A binder at this site on an IclR family transcriptional regulator from Streptomyces has a mixed surface to cover. Nonpolar side chains from helices, strands and loops lie among lysines, arginines and acids, so the binder must bury the former without leaving the latter short of water or partners.

Target sequence: MLVYTDFAEQVDDRSYQAGPALRSTATSKAPVALLRRLAQPHLQELMERVGETTNLMVLAGTEVRFVSTVECNQILRVGDRGGQALPAHLASGGKTLLAALDEEELTRLYREPDESVDLEKLRSELALVRKRGFAINDQLTETGVTAVGGAMRRPDDEKPVAALSIAAPTARFDQHLLPSWVATLSETAAGLGRDLSAAAG

The starting design is an 85-residue minibinder that meets the target mainly through its second helix and the loops on either side: GVVAVYKSDDEVIYIVKDDDGNLKAYIFDREDVESLDLSPEEIVENGEEIIVFDASDLNNYSLESIIKAAIAQYLIENDRYLDSQ

Here is the predicted structure of the unmutated complex.
Amino acid sequence: MLVYTDFAEQVDDRSYQAGPALRSTATSKAPVALLRRLAQPHLQELMERVGETTNLMVLAGTEVRFVSTVECNQILRVGDRGGQALPAHLASGGKTLLAALDEEELTRLYREPDESVDLEKLRSELALVRKRGFAINDQLTETGVTAVGGAMRRPDDEKPVAALSIAAPTARFDQHLLPSWVATLSETAAGLGRDLSAAAG
Amino acid sequence: GVVAVYKSDDEVIYIVKDDDGNLKAYIFDREDVESLDLSPEEIVENGEEIIVFDASDLNNYSLESIIKAAIAQYLIENDRYLDSQ
């Protein structure tokens, strides 16, 4: 009898990878210039579907760096953060990237504890993020900003390369948007991952 | 009939395709499902329908994305959608 935990099972002929049955020790790498170029049309389409600012970010130490942004067209909006960094443990995309690290990798990354980082609480949050496949930053980095993030992977690679996020003024965030945002974010991430794999040849 | 099953430590989500081509997600406690051999009819009758993707939207979404949306909806209905609960 096979026991399946924390992964999707597809019952038709389409292939899905099992969830994280194989351990991974690090994020996958890709050149930032390539990521930025391939991501732009995906971020544009995501922004057009959800009506809010969309971002691509990569993990660098305990921070995420924003690599590409498409701002939505609304006057009150989350602005472009290109070249900026946020603490990975607070950023929605950051938490999805940290969730891919095993316990030893996470401990090693945070071995010089910052008093503002409660590692035990972080482990608990990351376990939930890992199980459900998305993370939320509800005003943790900035009052009035809510963001939802998801990891981006190449096909057949359990290590994420980057994360995508949707960031909105909290006043426009309604929890009933979350299922559609998560589904659309997941589709965008998969499309970018396929494009990235195809570009590497 | 049933087109996908997601199992976690606590929950099982069935994705069922109906006669109109819609995908509907139904959730159960994992222990309840592993002790019962549920038919597709029993899933629809006894499960909580938590999200529907109608046939016009299916070309836009993979089963993985539908499962994530179903989990999000379930967490909203149980007031557990934030990262720290």
């Amino acid at each position: 009898m096979l026991v399946y935990t924390d992964f999707a099972e597809q019952v038709d002929d389409r292939s899905y990878q099992a969830g994280p049955a194989l351990r991974s020790t690090a994020t996958s790498k890709a050149p930032v210039a390539l990521l930025r170029r391939l991501a732009q049309p995906h971020l544009q389409e995501l922004m057009e579907r959800v009506g809010e600012t969309t971002n691509l970010m990569v993990l660098a130490g305990t921070e995420v760096r924003f690599v590409s942004t498409v701002e939505c067209n609304q006057i009150l909006r989350v602005g472009d953060r290109g070249g900026q960094a946020l603490p990975a443990h607070l950023a929605s995309g950051g938490k999805t990237l940290l969730a891919a690290l095993d316990e030893e990798e996470l401990t090693r990354l945070y071995r010089e504890p910052d008093e503002s980082v409660d590692l035990e609480k972080l482990r608990s949050e990351l376990a939930l993020v890992r199980k459900r496949g998305f993370a939320i930053n509800d005003q943790l980095t900035e009052t009035g900003v809510t963001a939802v993030g998801g990891a981006m992977r190449r096909p057949d690679d359990e290590k994420p390369v980057a994360a995508l996020s949707i960031a909105a003024p909290t006043a426009r965030f309604d929890q009933h948007l979350l299922p559609s945002w998560v589904a659309t974010l997941s589709e965008t991430a998969a499309g970018l991952g396929r494009d990235l794999s195809a570009a590497a040849g | 009939g049933v087109v996908a099953v997601y199992k976690s430590d606590d929950e099982v989500i069935y994705i069922v395709k109906d006669d109109d081509g819609n995908l509907k997600a139904y959730i159960f406690d994992r222990e309840d499902v592993e002790s019962l051999d549920l038919s597709p009819e029993e899933i629809v009758e006894n499960g909580e329908e938590i999200i529907v993707f109608d046939a016009s939207d299916l070309n836009n979404y993979s089963l993985e994305s539908i499962i994530k949306a179903a989990i999000a909806q379930y967490l909203i209905e149980n007031d557990r959608y934030l990262d720290s609960q």

All structures and changes in binding described here come from computation, not from experiment. Each design is made from the running best and compared with it, and its replacements are dropped unless it takes over.

The first design, A72→Y in the binder's second helix, gives a large predicted loss. Alanine sits against the target's F134, L178 and P179, whereas with tyrosine the complex cannot be modelled reliably. A methyl group probably fills the available room, and a ring would hold the helix away.

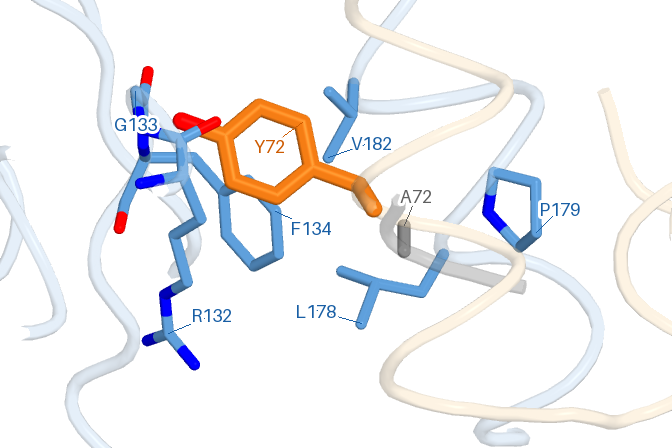
A72→Y (old side chain gray, new orange) is laid onto the earlier pose, with target residues including F134, L178 and P179 in blue. Only one of the repeated predictions is pictured each time, with dashes for its possible hydrogen bonds; only those that persist from model to model count as bonds in the text.

Y81→H with L82→K, both in the binder's tail, scores below the running best. Histidine keeps tyrosine's hydrogen bond to target Q175 and its contact with L178, but loses I136 and the backbone hydrogen bond to R132. Lysine turns a contact with target D138 into a salt bridge, and the binder shifts. The new charge pair may not repay the lost nonpolar contact, though the two effects cannot be separated.

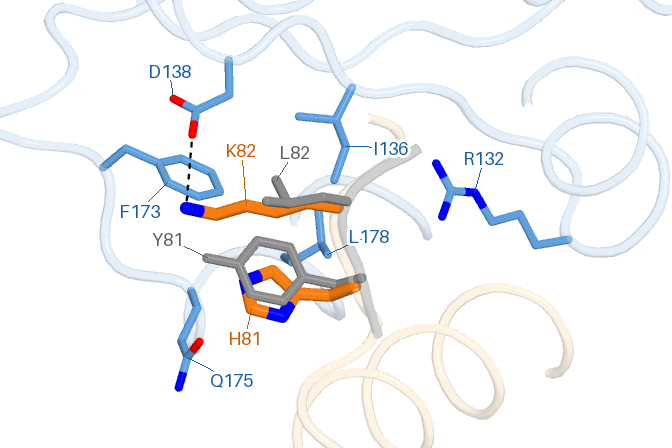
Y81→H and L82→K are shown with target R132, I136, D138, Q175 and L178.

Y81→W alone produces a large predicted gain. Tryptophan preserves tyrosine's interactions with target R132, I136, Q175 and L178 and also reaches F173. As the pose adjusts, binder F53, L58 and Y61 settle against target P179, A183 and T184, respectively. The broader ring seems to fill this hydrophobic patch better while still offering a hydrogen bond. This design becomes the running best.

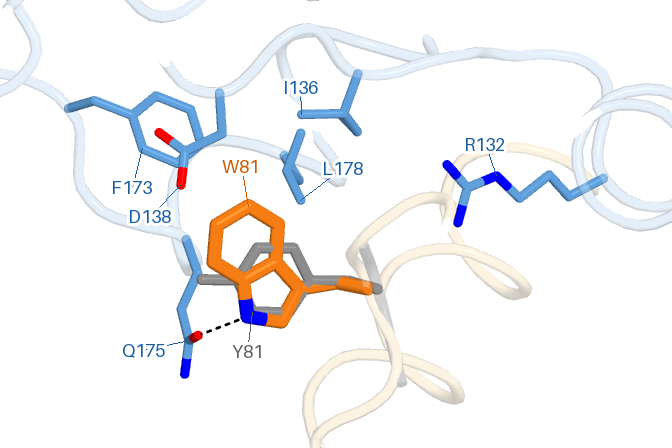
Y81→W is shown with target R132, I136, F173, Q175 and L178.

With S65→T and W81→V, the modelled interface deteriorates sharply. Threonine, in the second helix, keeps serine's hydrogen bonds to target S186 and E187. Valine touches only Q175 and L178, giving up I136, F173 and the hydrogen bonds, and binder F53 and L58 lose their contacts as the pose moves. Removing the ring is the likelier cause, but threonine is not tested alone.

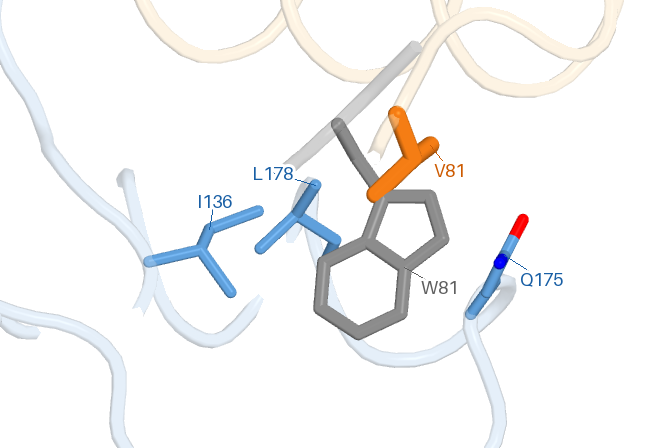
W81→V is shown near target I136, Q175 and L178, with the old binder laid onto the new pose.

Y6→F with A69→I is computed to be strongly unfavorable. Binder Y6, on the first strand, only grazes target K131, while A69 in the second helix rests on target P179. The variant has no dependable pose. A branched side chain crowding the proline is plausible, though the lost hydroxyl could contribute.

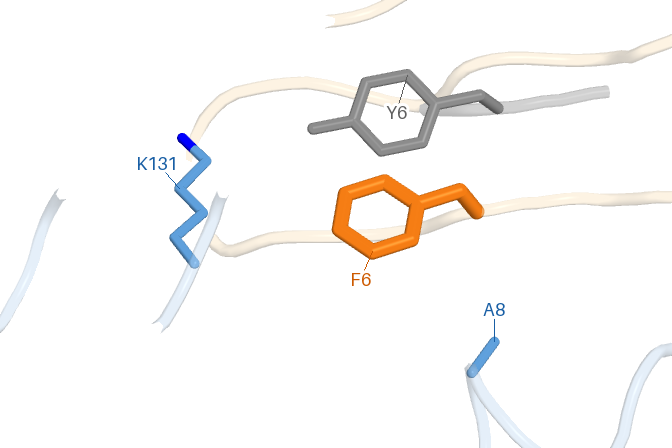
Y6→F is shown with target A8 and K131.

S84→N, near the end of the tail, is predicted to be neutral. Either small polar residue lies against target E125. New contacts elsewhere, from binder E64 and I67 to target Y16 and F7, bring no net advantage.

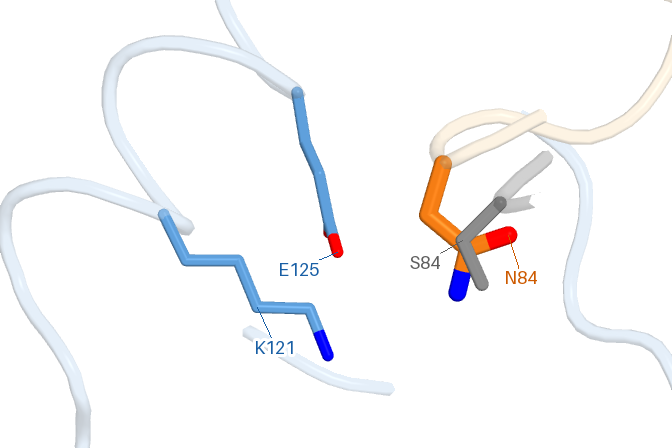
S84→N is shown with target K121 and E125.

Pairing I43→V with Y61→F leads to a predicted loss. Position 43, in the binder's first helix, makes no persistent target contact with either residue. In the loop before the second helix, phenylalanine still covers target A183 and E187, but loses tyrosine's hydrogen bonds to R49 and T184 and its packing against T184. Either that change or a disturbance of the binder's fold by valine could be responsible.

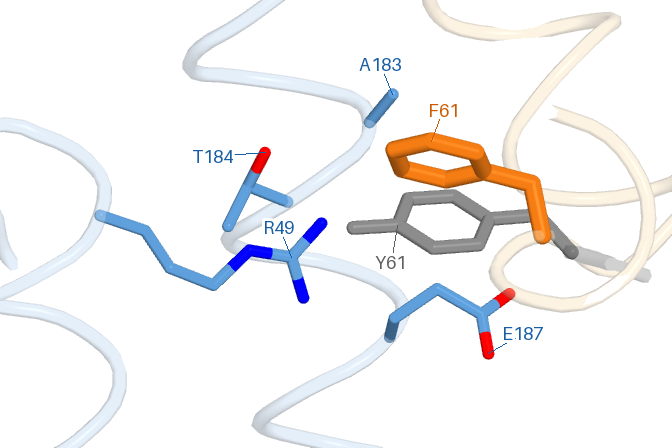
Y61→F is shown near target R49, A183, T184 and E187, with the old binder laid onto the new pose.

I76→V, late in the second helix, scores level with the running best. The shorter side chain holds target Q175 and L178 but releases H176 and P179. Binder A72 picks up target V182 and the tail trades some contacts for others, which may compensate.

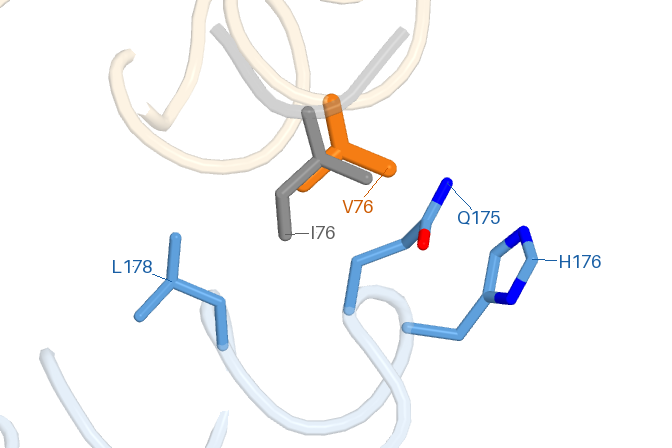
I76→V is shown near target Q175, H176 and L178, with the old binder laid onto the new pose.

Next door, L75→E brings essentially no predicted change. Leucine lies along target R132, and glutamate forms a salt bridge with it instead. Arginine offers both a hydrocarbon stem and a charged tip, so the two interactions may be worth about the same once the cost of desolvation is paid.

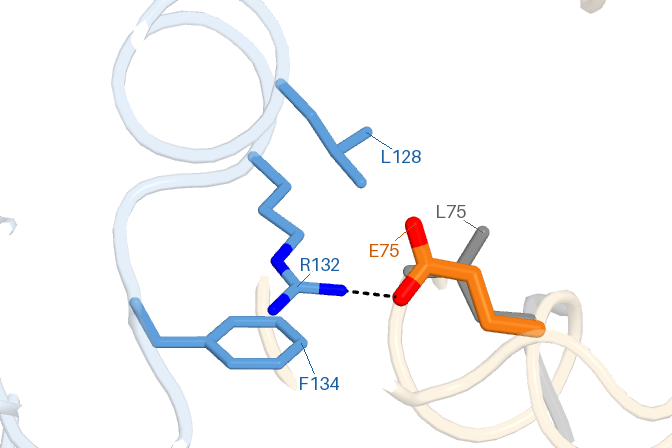
L75→E is shown with target L128, R132 and F134.

S65→F scores far below the running best. Serine fits against target A183 and hydrogen-bonds to S186 and E187, while phenylalanine yields no credible placement of the binder. The ring cannot make those side-chain bonds and is probably too large for the gap.

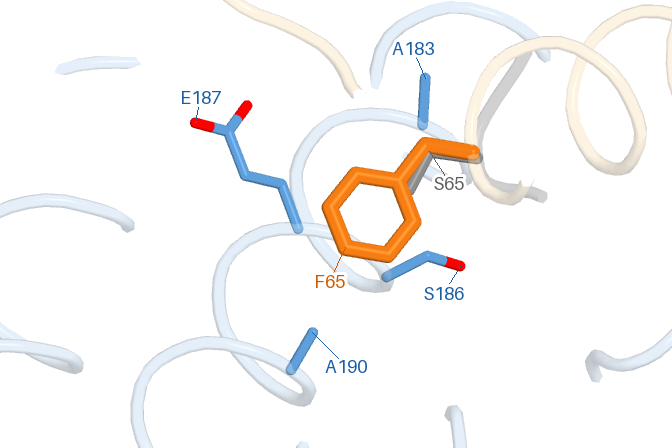
S65→F is shown with target A183, S186, E187 and A190.

F53→H, on the binder's fourth strand, is predicted to be deleterious. Phenylalanine covers target P179, but histidine merely brushes H176. The binder shifts, its L58 leaving target A183 and its D83 losing a salt bridge to target K95. The proline appears to prefer the larger, less polar ring.

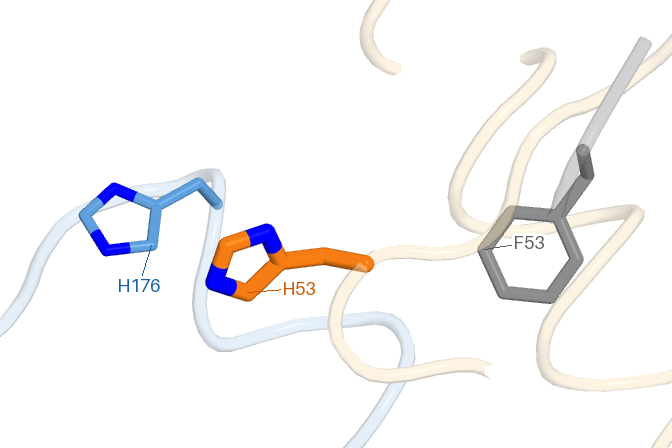
F53→H is shown near target H176, with the old binder laid onto the new pose.

A large predicted loss follows K68→F with Q73→N, both in the second helix. Phenylalanine retains lysine's contacts with target G133 and V182 and adds R132, and asparagine stays on P179 as glutamine does. The damage shows elsewhere: the pose moves, binder F53 and L58 disengage, and Y61 loses its bond to target R49. The rigid ring may displace the helix, but neither replacement is isolated.

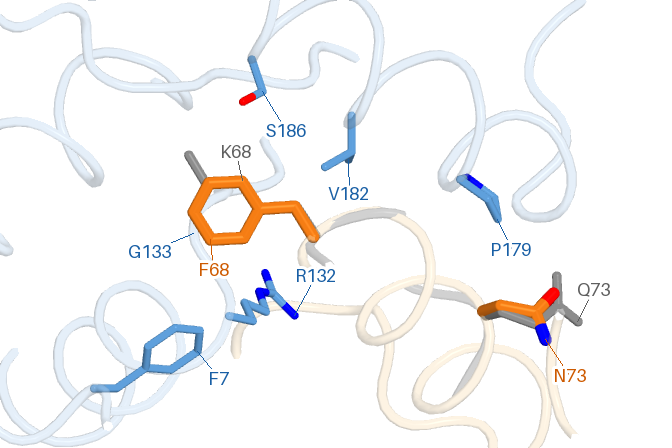
K68→F and Q73→N are shown with target R132, G133, P179 and V182.

D10→E with Y61→F is computed to be neutral. Neither acid at binder loop position 10 engages the target consistently. Phenylalanine again forfeits the hydrogen bonds to target R49 and T184, but this time stays against T184 as well as A183 and E187. The hydroxyl therefore looks dispensable here, and the earlier loss with I43→V cannot be assigned to it alone.

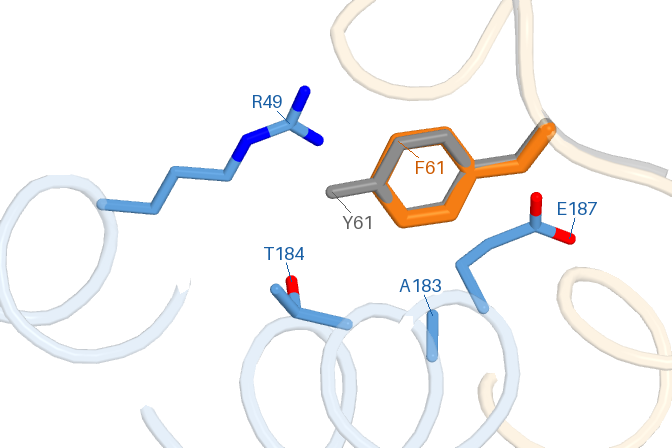
Y61→F is shown beside target R49, A183, T184 and E187, with the old binder laid onto the new pose.

Combining S65→L with S84→N makes the modelled interface deteriorate severely. Leucine touches target S186 and E187 without hydrogen-bonding to them and loses A183, while binder S62 also loses its bonds to E187. Asparagine only skims target K121 and E125. Since S84→N alone is predicted to be neutral, leucine is the probable cause, disrupting the polar network around the glutamate.

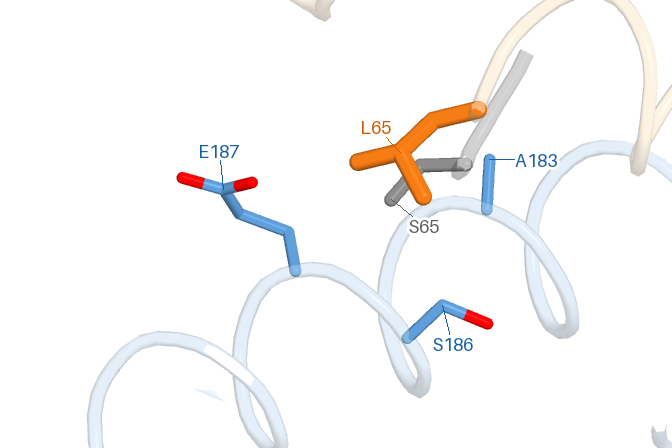
S65→L is shown with target A183, S186 and E187.

With E64→H and D83→E, the modelled interface improves. Binder E64, in the second helix, has no stable target partner, whereas histidine contacts target T5 and F7 and hydrogen-bonds to D6. Binder I67 also reaches target F7, and K68 gains a salt bridge to D6 and a hydrogen bond to the G133 backbone. In the tail, E83 keeps the salt bridge to target R132 and meets L128, but gives up K95, E125, A135 and I136. Binder W81 and L82 lose their backbone bonds to R132. Removing an acid near target D6 could explain the benefit, although only the pair is tested. Both replacements enter the running best.

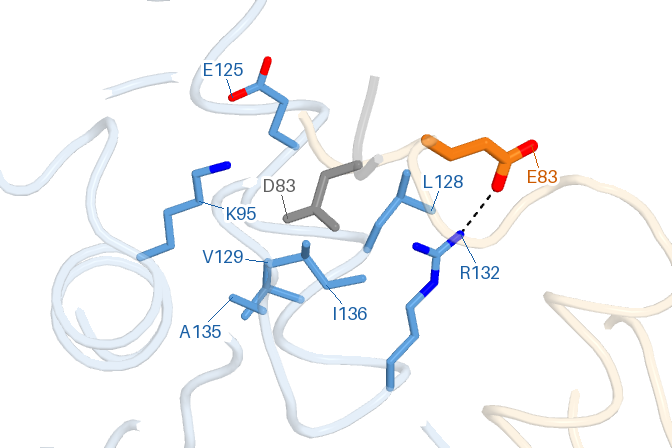
D83→E is shown with target K95, E125, L128, R132 and I136.

N60→R, in the loop before the second helix, is computed to be unfavorable. Both side chains make only glancing contact with target E187. Farther away, the binder's first strand loses backbone hydrogen bonds to target R14 and contact with Y16, meeting target M1 and L2 instead. The local contacts do not explain this rearrangement.

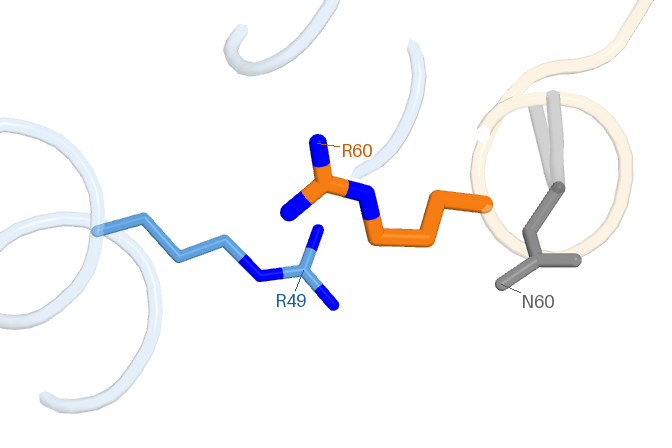
N60→R is shown with target R49.

In the same loop, S62→R results in a large predicted loss. Serine holds target E187 through both backbone and side chain, and arginine substitutes a salt bridge. The pose shifts, and the first strand again loses its hold on target R14 and Y16. A long, flexible cation seems a poor substitute for short hydrogen bonds that fix the start of the helix.

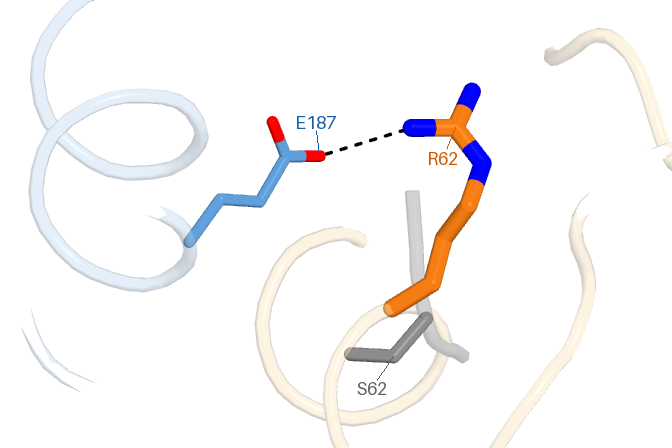
S62→R is shown with target E187.

The best design overall carries E64→H, Y81→W and D83→E, and scores far above the start, with a confidently modelled interface: GVVAVYKSDDEVIYIVKDDDGNLKAYIFDREDVESLDLSPEEIVENGEEIIVFDASDLNNYSLHSIIKAAIAQYLIENDRWLESQ

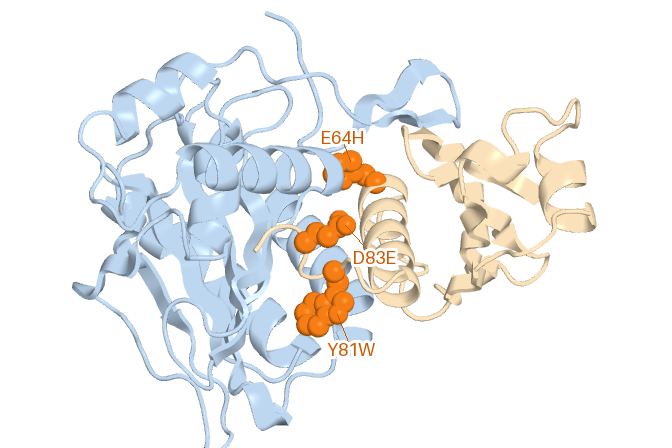
The final complex has the target in pale blue, the binder in pale orange and the side chains that differ from the start as orange spheres.

The predictions favor a large aromatic at binder position 81, with tryptophan the best of those tried, spanning target I136, F173 and L178 and hydrogen-bonding to Q175. They favor phenylalanine at 53 over target P179, a ring at 61 over A183 and T184, and serines at 62 and 65 around target E187. Binder positions 72 and probably 69 should stay small. H64 and E83 are favored as a pair, with H64 and K68 engaging target D6 and E83 facing R132. The final model also pairs the binder's first strand with the target's R14 to A18, and both designs that disturb this pairing score lower.

Binder positions 75, 76 and 84 tolerate the replacements tried. The changes to avoid are bulk at 65 or 72, arginine at 60 or 62, histidine at 53 and, probably, a smaller side chain at 81. On this surface the predictions reward close fit and short hydrogen bonds, and a new salt bridge alone is not enough to improve them.